Side-chain replacements in a nanobody against a DUF4254 protein

The target was a DUF4254 domain-containing protein from Streptomycetaceae.

Target sequence: MGRVTDIDAPEARVARLLQELLGLRWPARLNSAERAGVDLVMLDSDIAGCVTSWLSHGGSLDAWRLGILDRKLSELERVLPELGEADQPRRWRLWHEMALLITDTGSRPAT

Starting nanobody, numbered sequentially: DVQLVESGGGLVQPGGSLRLSCAASESISGIRRMAWYRQGPGEQRELVAVIRADGSTEYADSVKGRFTISRDNAKNMVYLLMSNLRPEDTAVYYCNRSILAPWGQGTQVTVSS

Folding the sequences together gives this model.
Amino acid sequence: MGRVTDIDAPEARVARLLQELLGLRWPARLNSAERAGVDLVMLDSDIAGCVTSWLSHGGSLDAWRLGILDRKLSELERVLPELGEADQPRRWRLWHEMALLITDTGSRPAT
Amino acid sequence: DVQLVESGGGLVQPGGSLRLSCAASESISGIRRMAWYRQGPGEQRELVAVIRADGSTEYADSVKGRFTISRDNAKNMVYLLMSNLRPEDTAVYYCNRSILAPWGQGTQVTVSS
């Protein structure tokens, strides 16, 4: 089943999305990029930290980190409409999907 | 997938109020995050307000203090109470789970000076 079916457990889904994102090359122009008042290097780094922490803890994230990721999700949604083709929009759509999956499942103590 | 239908838009004078409604076809009680978005003439889509299952909210700076998002899980409804409306609030308003989800028809809000 492809990614369009969403049958997979959220942890497996996030792991696959992260693998796809890690296969993308970072465009050097993003090193100083700001969109909608958001520093893209910091946004990428902060989301990556939350996603990798969630995976390393078996699909869980403490409440305050979950709150941080939720704030980053809102930053992503401000950024996404401002992205041009040179900003590698696929990267940010992948982060967005992972953040949605984590914040939805991370609010449920039982997996 | 949950179908979402927006309503409650209309023509209003500056300083006026409107309440937008978003009716869900299925239960929203398990949906952690719901949001209102808008798209003004010639503008890109903009996140307006977020409400979470625990009741916490977020607002765009441009609407803070004027708009209130709320949800009624029992009725499968999400609301946006808009007060002190300004011409720059003119837009089609959309209710959805994410900015990338398929968009519905939306509901037009026109604030005419």

Nothing was assayed, and all structures and binding effects were computational predictions.

The first candidate changed nanobody arginine 32 to leucine. This CDR1 residue had grazed target Leu66, Asp70, Thr103 and Ser107. The replacement was predicted to destabilize the complex greatly, and no reliable pose emerged. Leucine cannot hydrogen bond, which probably suited it poorly to this largely polar patch.

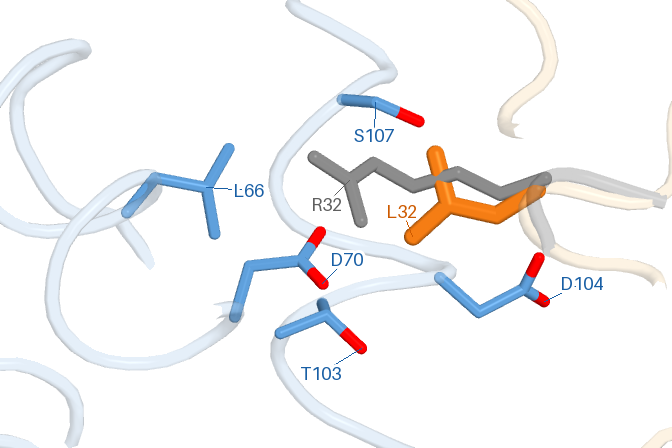
Arginine 32 to leucine, overlaid on the earlier pose near Leu66, Asp70 and Thr103, with the old side chain gray, the new one orange and target residues blue. Each close-up shows one of several predicted models, with close polar atoms joined by dashes; the discussion ignores those that don't recur across predictions.

The next candidate combined arginine 32 to asparagine with arginine 52 to isoleucine. In CDR2, Arg52 had packed against target Asp70 and formed a salt bridge with it. This variant was predicted to be a far better binder and became the current lead. Asn32 hydrogen bonded to Asp70 and the target's Thr103 backbone, while Ile52 still packed against Asp70. Asparagine may have supplied the polar partner that Arg52 had been, but this comparison could not separate the replacements.

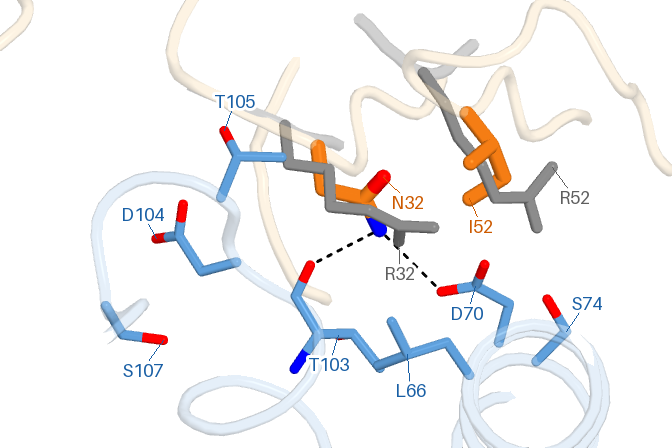
Arginine 32 to asparagine and arginine 52 to isoleucine, with target Asp70 and Thr103.

Glutamate 58 to aspartate altered a CDR2 residue that formed a salt bridge with target Arg71 and a hydrogen bond with Ser74. The modelled association was much weaker than in the current lead, and its geometry was uncertain. Aspartate keeps the charge but is one carbon shorter, so it probably fell short of these partners.

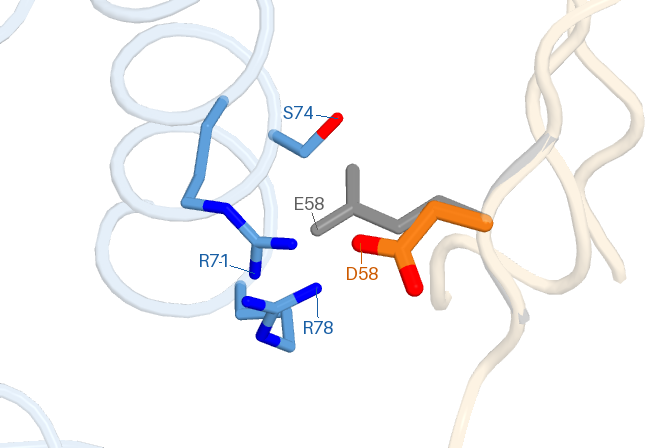
Glutamate 58 to aspartate, overlaid on the earlier pose near target Arg71 and Ser74.

Glycine 30 to tyrosine was paired with arginine 33 to methionine, both in CDR1. Gly30 had shared a backbone hydrogen bond with target Gly106, while Arg33 lay against Leu73, hydrogen bonded to Ser74 and paired with Glu77. The computed outcome was a severely destabilized complex with no dependable pose. Lost charge at 33 or added bulk at 30 could have been responsible.

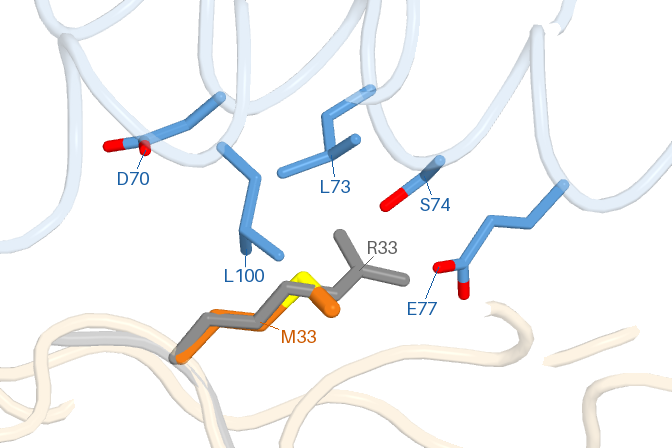
Arginine 33 to methionine, overlaid on the earlier pose near target Leu73, Ser74 and Glu77.

In CDR3, isoleucine 99 to valine accompanied leucine 100 to proline. Ile99 had rested on target Glu77 and hydrogen bonded to it through the backbone, and nanobody Leu100 had packed against Leu80, Arg93 and His96. The variant was expected to bind far worse and could not be placed reliably. Both replacements reduced nonpolar surface, and proline may also have distorted the loop.

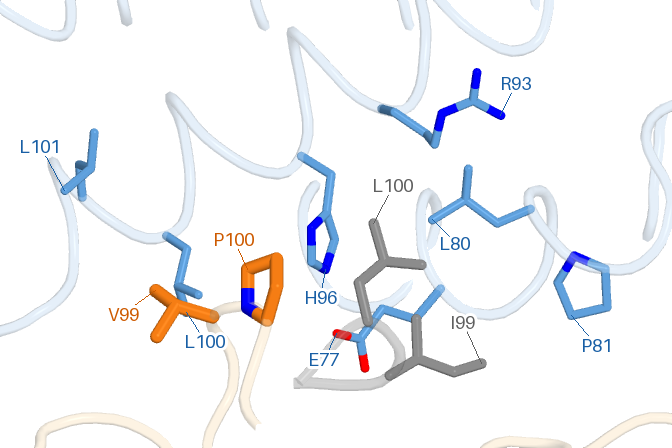
Isoleucine 99 to valine and leucine 100 to proline, overlaid on the earlier pose near target Glu77, Leu80 and His96.

Another candidate changed valine 50 to tryptophan and isoleucine 99 to glutamate. Val50, in CDR2, had only brushed target Ser74, whereas Ile99 engaged Glu77. Predicted binding was weaker than in the current lead. The nanobody adopted a different pose, with Trp50 making no consistent contact and Glu99 grazing target Trp64 and Arg65. Repulsion from Glu77 or tryptophan's bulk may have disfavored the original arrangement.

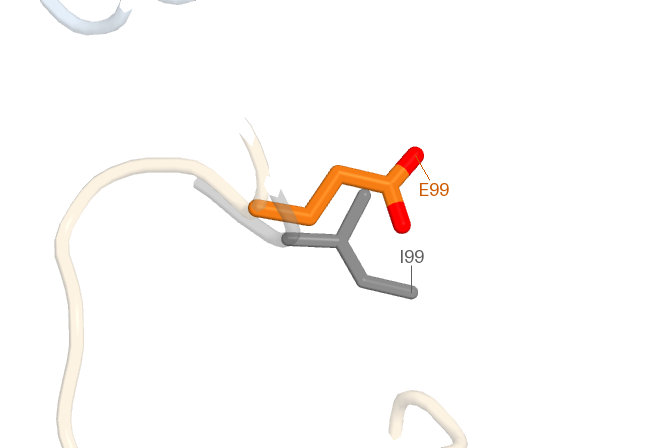
Isoleucine 99 to glutamate, with the earlier nanobody overlaid on the new pose and no target residue close enough to draw.

Glycine 30 to serine, made alone, altered the residue whose backbone bonded to target Gly106. It was predicted to destabilize the complex greatly. The pose shifted, and Ser30 lay against target Leu22 instead. Since even a small side chain was poorly tolerated, the loop may have needed glycine's compactness or backbone flexibility.

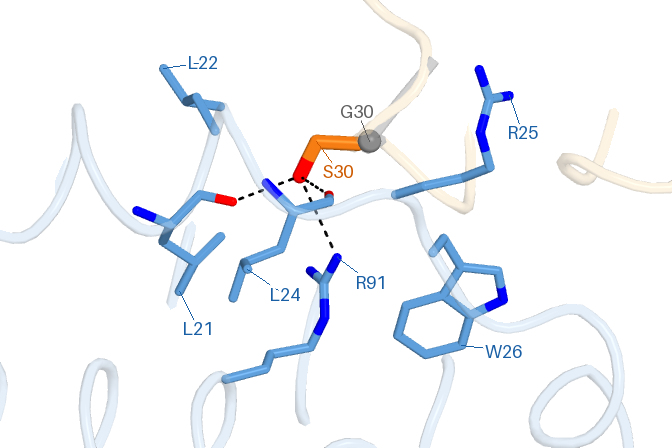
Glycine 30 to serine, with the earlier nanobody overlaid on the new pose near target Leu22 and Trp26.

Asparagine 32 to arginine restored the starting residue where asparagine had hydrogen bonded to target Asp70 and Thr103. This candidate was computed to be a better binder and became the current lead. Arg32 now packed against Leu66, Asp70, Thr103 and Ser107 and formed a salt bridge with Asp70. Only Ile52 distinguished this design from the start, so that replacement accounted for the net gain, perhaps by leaving Asp70 free for Arg32.

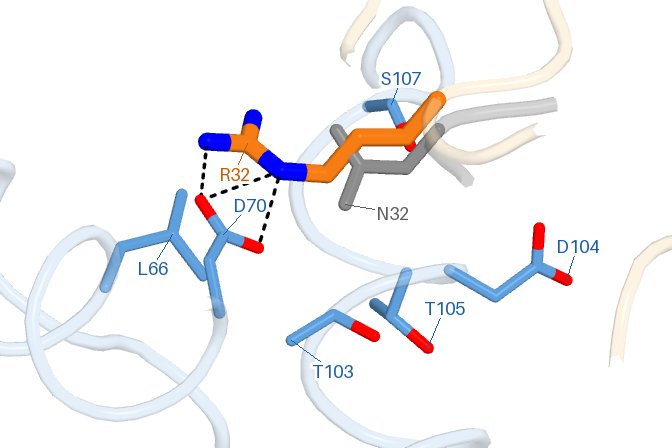
Asparagine 32 to arginine, with target Leu66, Asp70, Thr103 and Ser107.

Arginine 33 to glutamate was then combined with isoleucine 99 to glutamine. Both original residues had contacted target Glu77, with Arg33 also touching Leu73 and Ile99 touching Pro81. The predicted association was much weaker, and no convincing pose was found. Charge reversal beside Glu77 was a likely cause, although the more polar residue at 99 may have contributed.

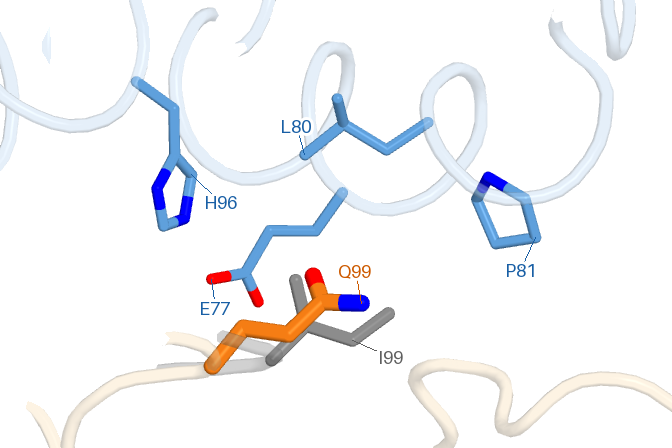
Isoleucine 99 to glutamine, overlaid on the earlier pose near target Glu77 and Pro81.

Valine 50 to proline came with isoleucine 99 to tyrosine. Val50 had skimmed target Ser74, and Ile99 had covered Glu77 and Pro81. Together they were predicted to stabilize the complex, and both entered the current lead. Pro50 remained peripheral, while Tyr99 kept the backbone bond and earlier packing and also reached Leu80. The ring probably covered this helical surface more fully, though proline's share was not isolated.

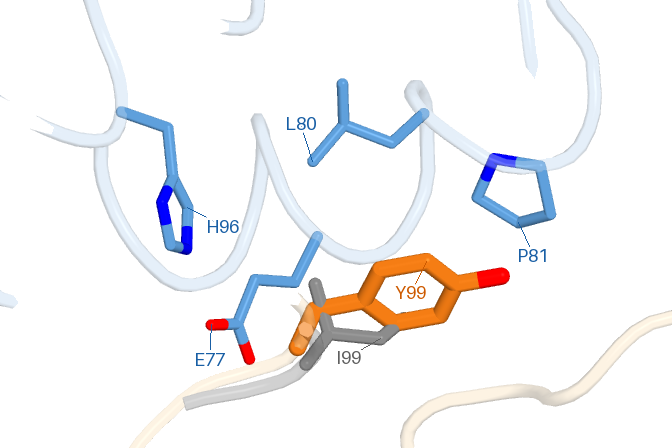
Isoleucine 99 to tyrosine, with target Glu77, Leu80 and Pro81.

A further candidate joined arginine 33 to glutamate with tyrosine 99 to serine. Arg33 had engaged target Leu73, Ser74 and Glu77, and Tyr99 had spanned Glu77, Leu80 and Pro81. It was modelled as a far worse binder, without a trustworthy pose. Glu33 presumably repelled Glu77, and serine was probably too small to replace the ring.

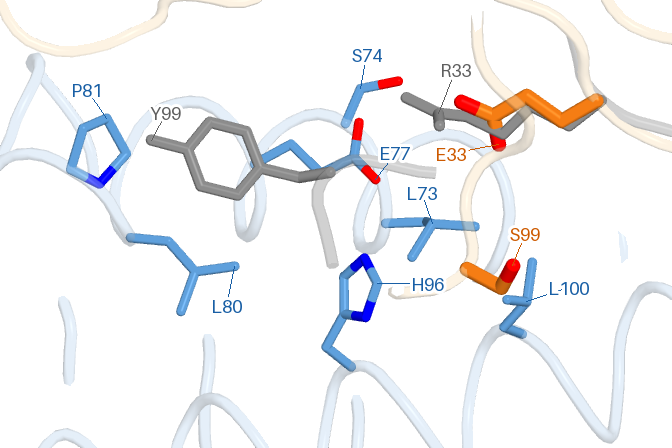
Arginine 33 to glutamate and tyrosine 99 to serine, overlaid on the earlier pose near target Ser74, Glu77 and Leu80.

Isoleucine 52 to leucine was paired with serine 98 to valine in CDR3. Ile52 had rested on target Asp70, and Ser98 on the target's Leu100. Computed binding was much weaker than in the current lead, and the placement was unreliable. The contacts offered no clear explanation, although both replacements altered side-chain branching.

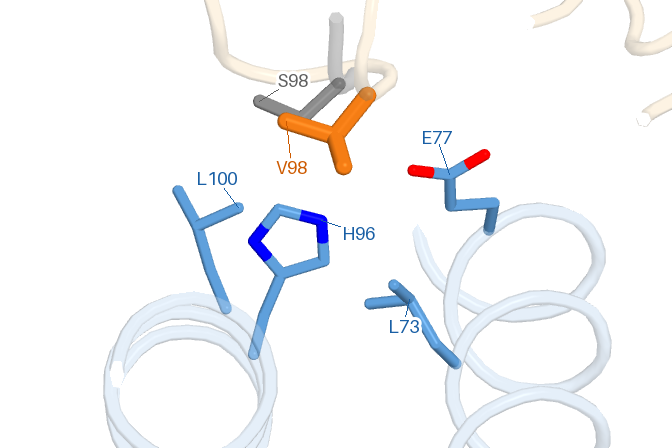
Serine 98 to valine, with target Leu73, Glu77, His96 and Leu100.

Proline 50 to isoleucine accompanied tyrosine 99 to phenylalanine, changing a marginal contact with target Ser74 and the ring over Glu77, Leu80 and Pro81. The predicted outcome was a large loss of complex stability, with no settled pose. Phenylalanine lacks only the hydroxyl, so crowding at 50 was plausible but unproven.

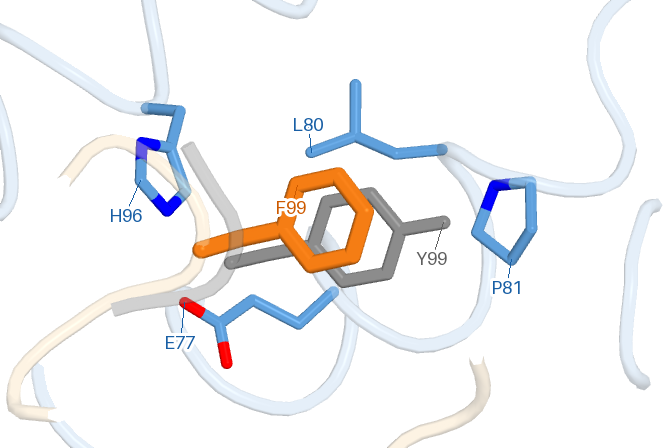
Tyrosine 99 to phenylalanine, overlaid on the earlier pose near target Glu77, Leu80 and Pro81.

Isoleucine 52 to leucine was also combined with tyrosine 99 to aspartate, at the positions facing target Asp70 and the Glu77 to Pro81 stretch. This variant was expected to bind far worse. Leu52 touched Asp70 and Arg71. Asp99 kept the backbone bond and hydrogen bonded to target His96, but brought its negative charge close to Glu77. Nanobody Gln44, Glu58 and Leu100 lost contact with Pro81, Ser74 and Leu80, respectively. Repulsion and lost packing probably outweighed the new contacts, though Leu52 may have shared the cost.

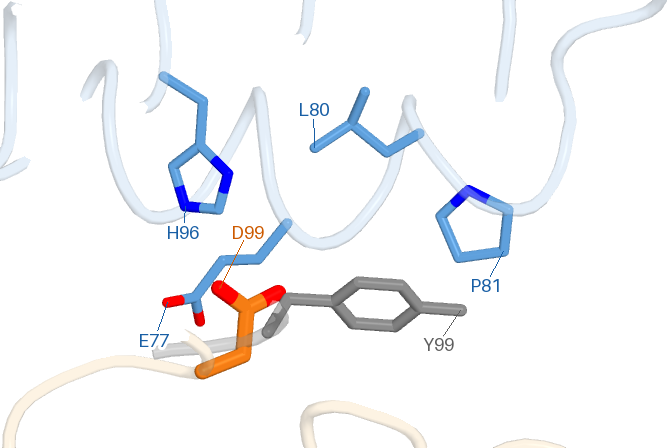
Tyrosine 99 to aspartate, with target Glu77, Leu80, Pro81 and His96.

Within CDR3, arginine 97 to glutamine was paired with tyrosine 99 to phenylalanine. Arg97 had formed a salt bridge with target Asp104, while Tyr99 covered Glu77, Leu80 and Pro81. The modelled association was weaker than in the current lead. Phe99 reproduced tyrosine's contacts, but Gln97 found no lasting partner, making the lost salt bridge the likelier cause.

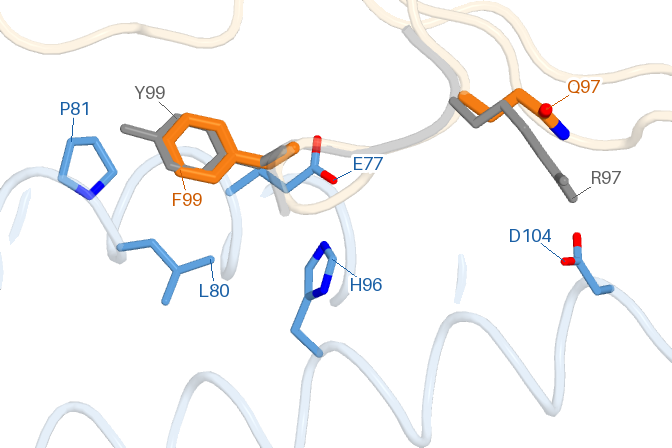
Arginine 97 to glutamine and tyrosine 99 to phenylalanine, with target Glu77, Leu80 and Asp104.

Arginine 33 to proline, made alone, altered the residue contacting target Leu73, Ser74 and Glu77. It was predicted to destabilize the complex greatly and yielded no credible pose. Like methionine and glutamate, proline could not supply a positive charge to Glu77, and it may also have strained CDR1.

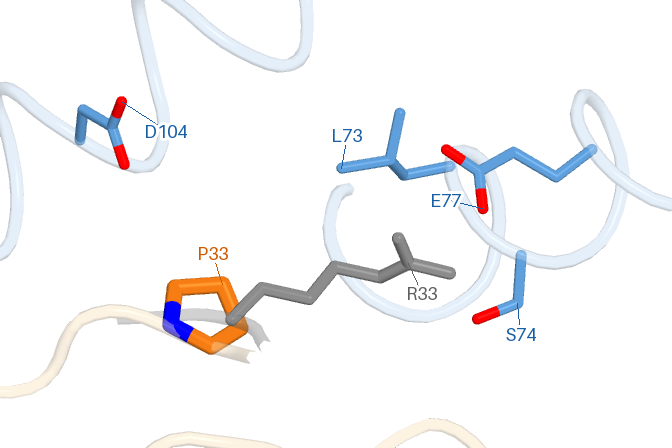
Arginine 33 to proline, overlaid on the earlier pose near target Leu73, Ser74 and Glu77.

The best design carried valine 50 to proline, arginine 52 to isoleucine and isoleucine 99 to tyrosine. It was predicted to bind far better than the starting nanobody, with a confidently modelled interface.

Final sequence: DVQLVESGGGLVQPGGSLRLSCAASESISGIRRMAWYRQGPGEQRELVAPIIADGSTEYADSVKGRFTISRDNAKNMVYLLMSNLRPEDTAVYYCNRSYLAPWGQGTQVTVSS

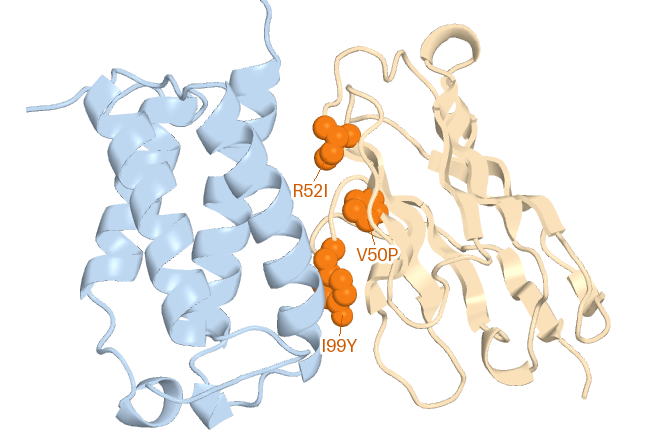
The final complex, with the target pale blue, the nanobody pale orange and side chains differing from the start as orange spheres.

Overall, the predictions favored positive charges facing the target's acidic helical surface: nanobody Arg32 at Asp70, Arg33 at Glu77 and Arg97 at Asp104. They also favored isoleucine over arginine at 52, the reach of glutamate at 58 toward target Ser74, and glycine at 30. The best design placed Tyr99 across target Glu77, Leu80 and Pro81, alongside Pro50, and kept its own Leu100 against Leu80, Arg93 and His96. Framework Tyr37, Gln44 and Leu47 supported the interface but were never varied. The predictions disfavored leucine at 32, any tested replacement of Gly30 or Arg33, and shortening Glu58. On the less certain evidence of paired replacements, they also argued against acidic or small residues at 99, bulky ones at 50 and leucine at 52.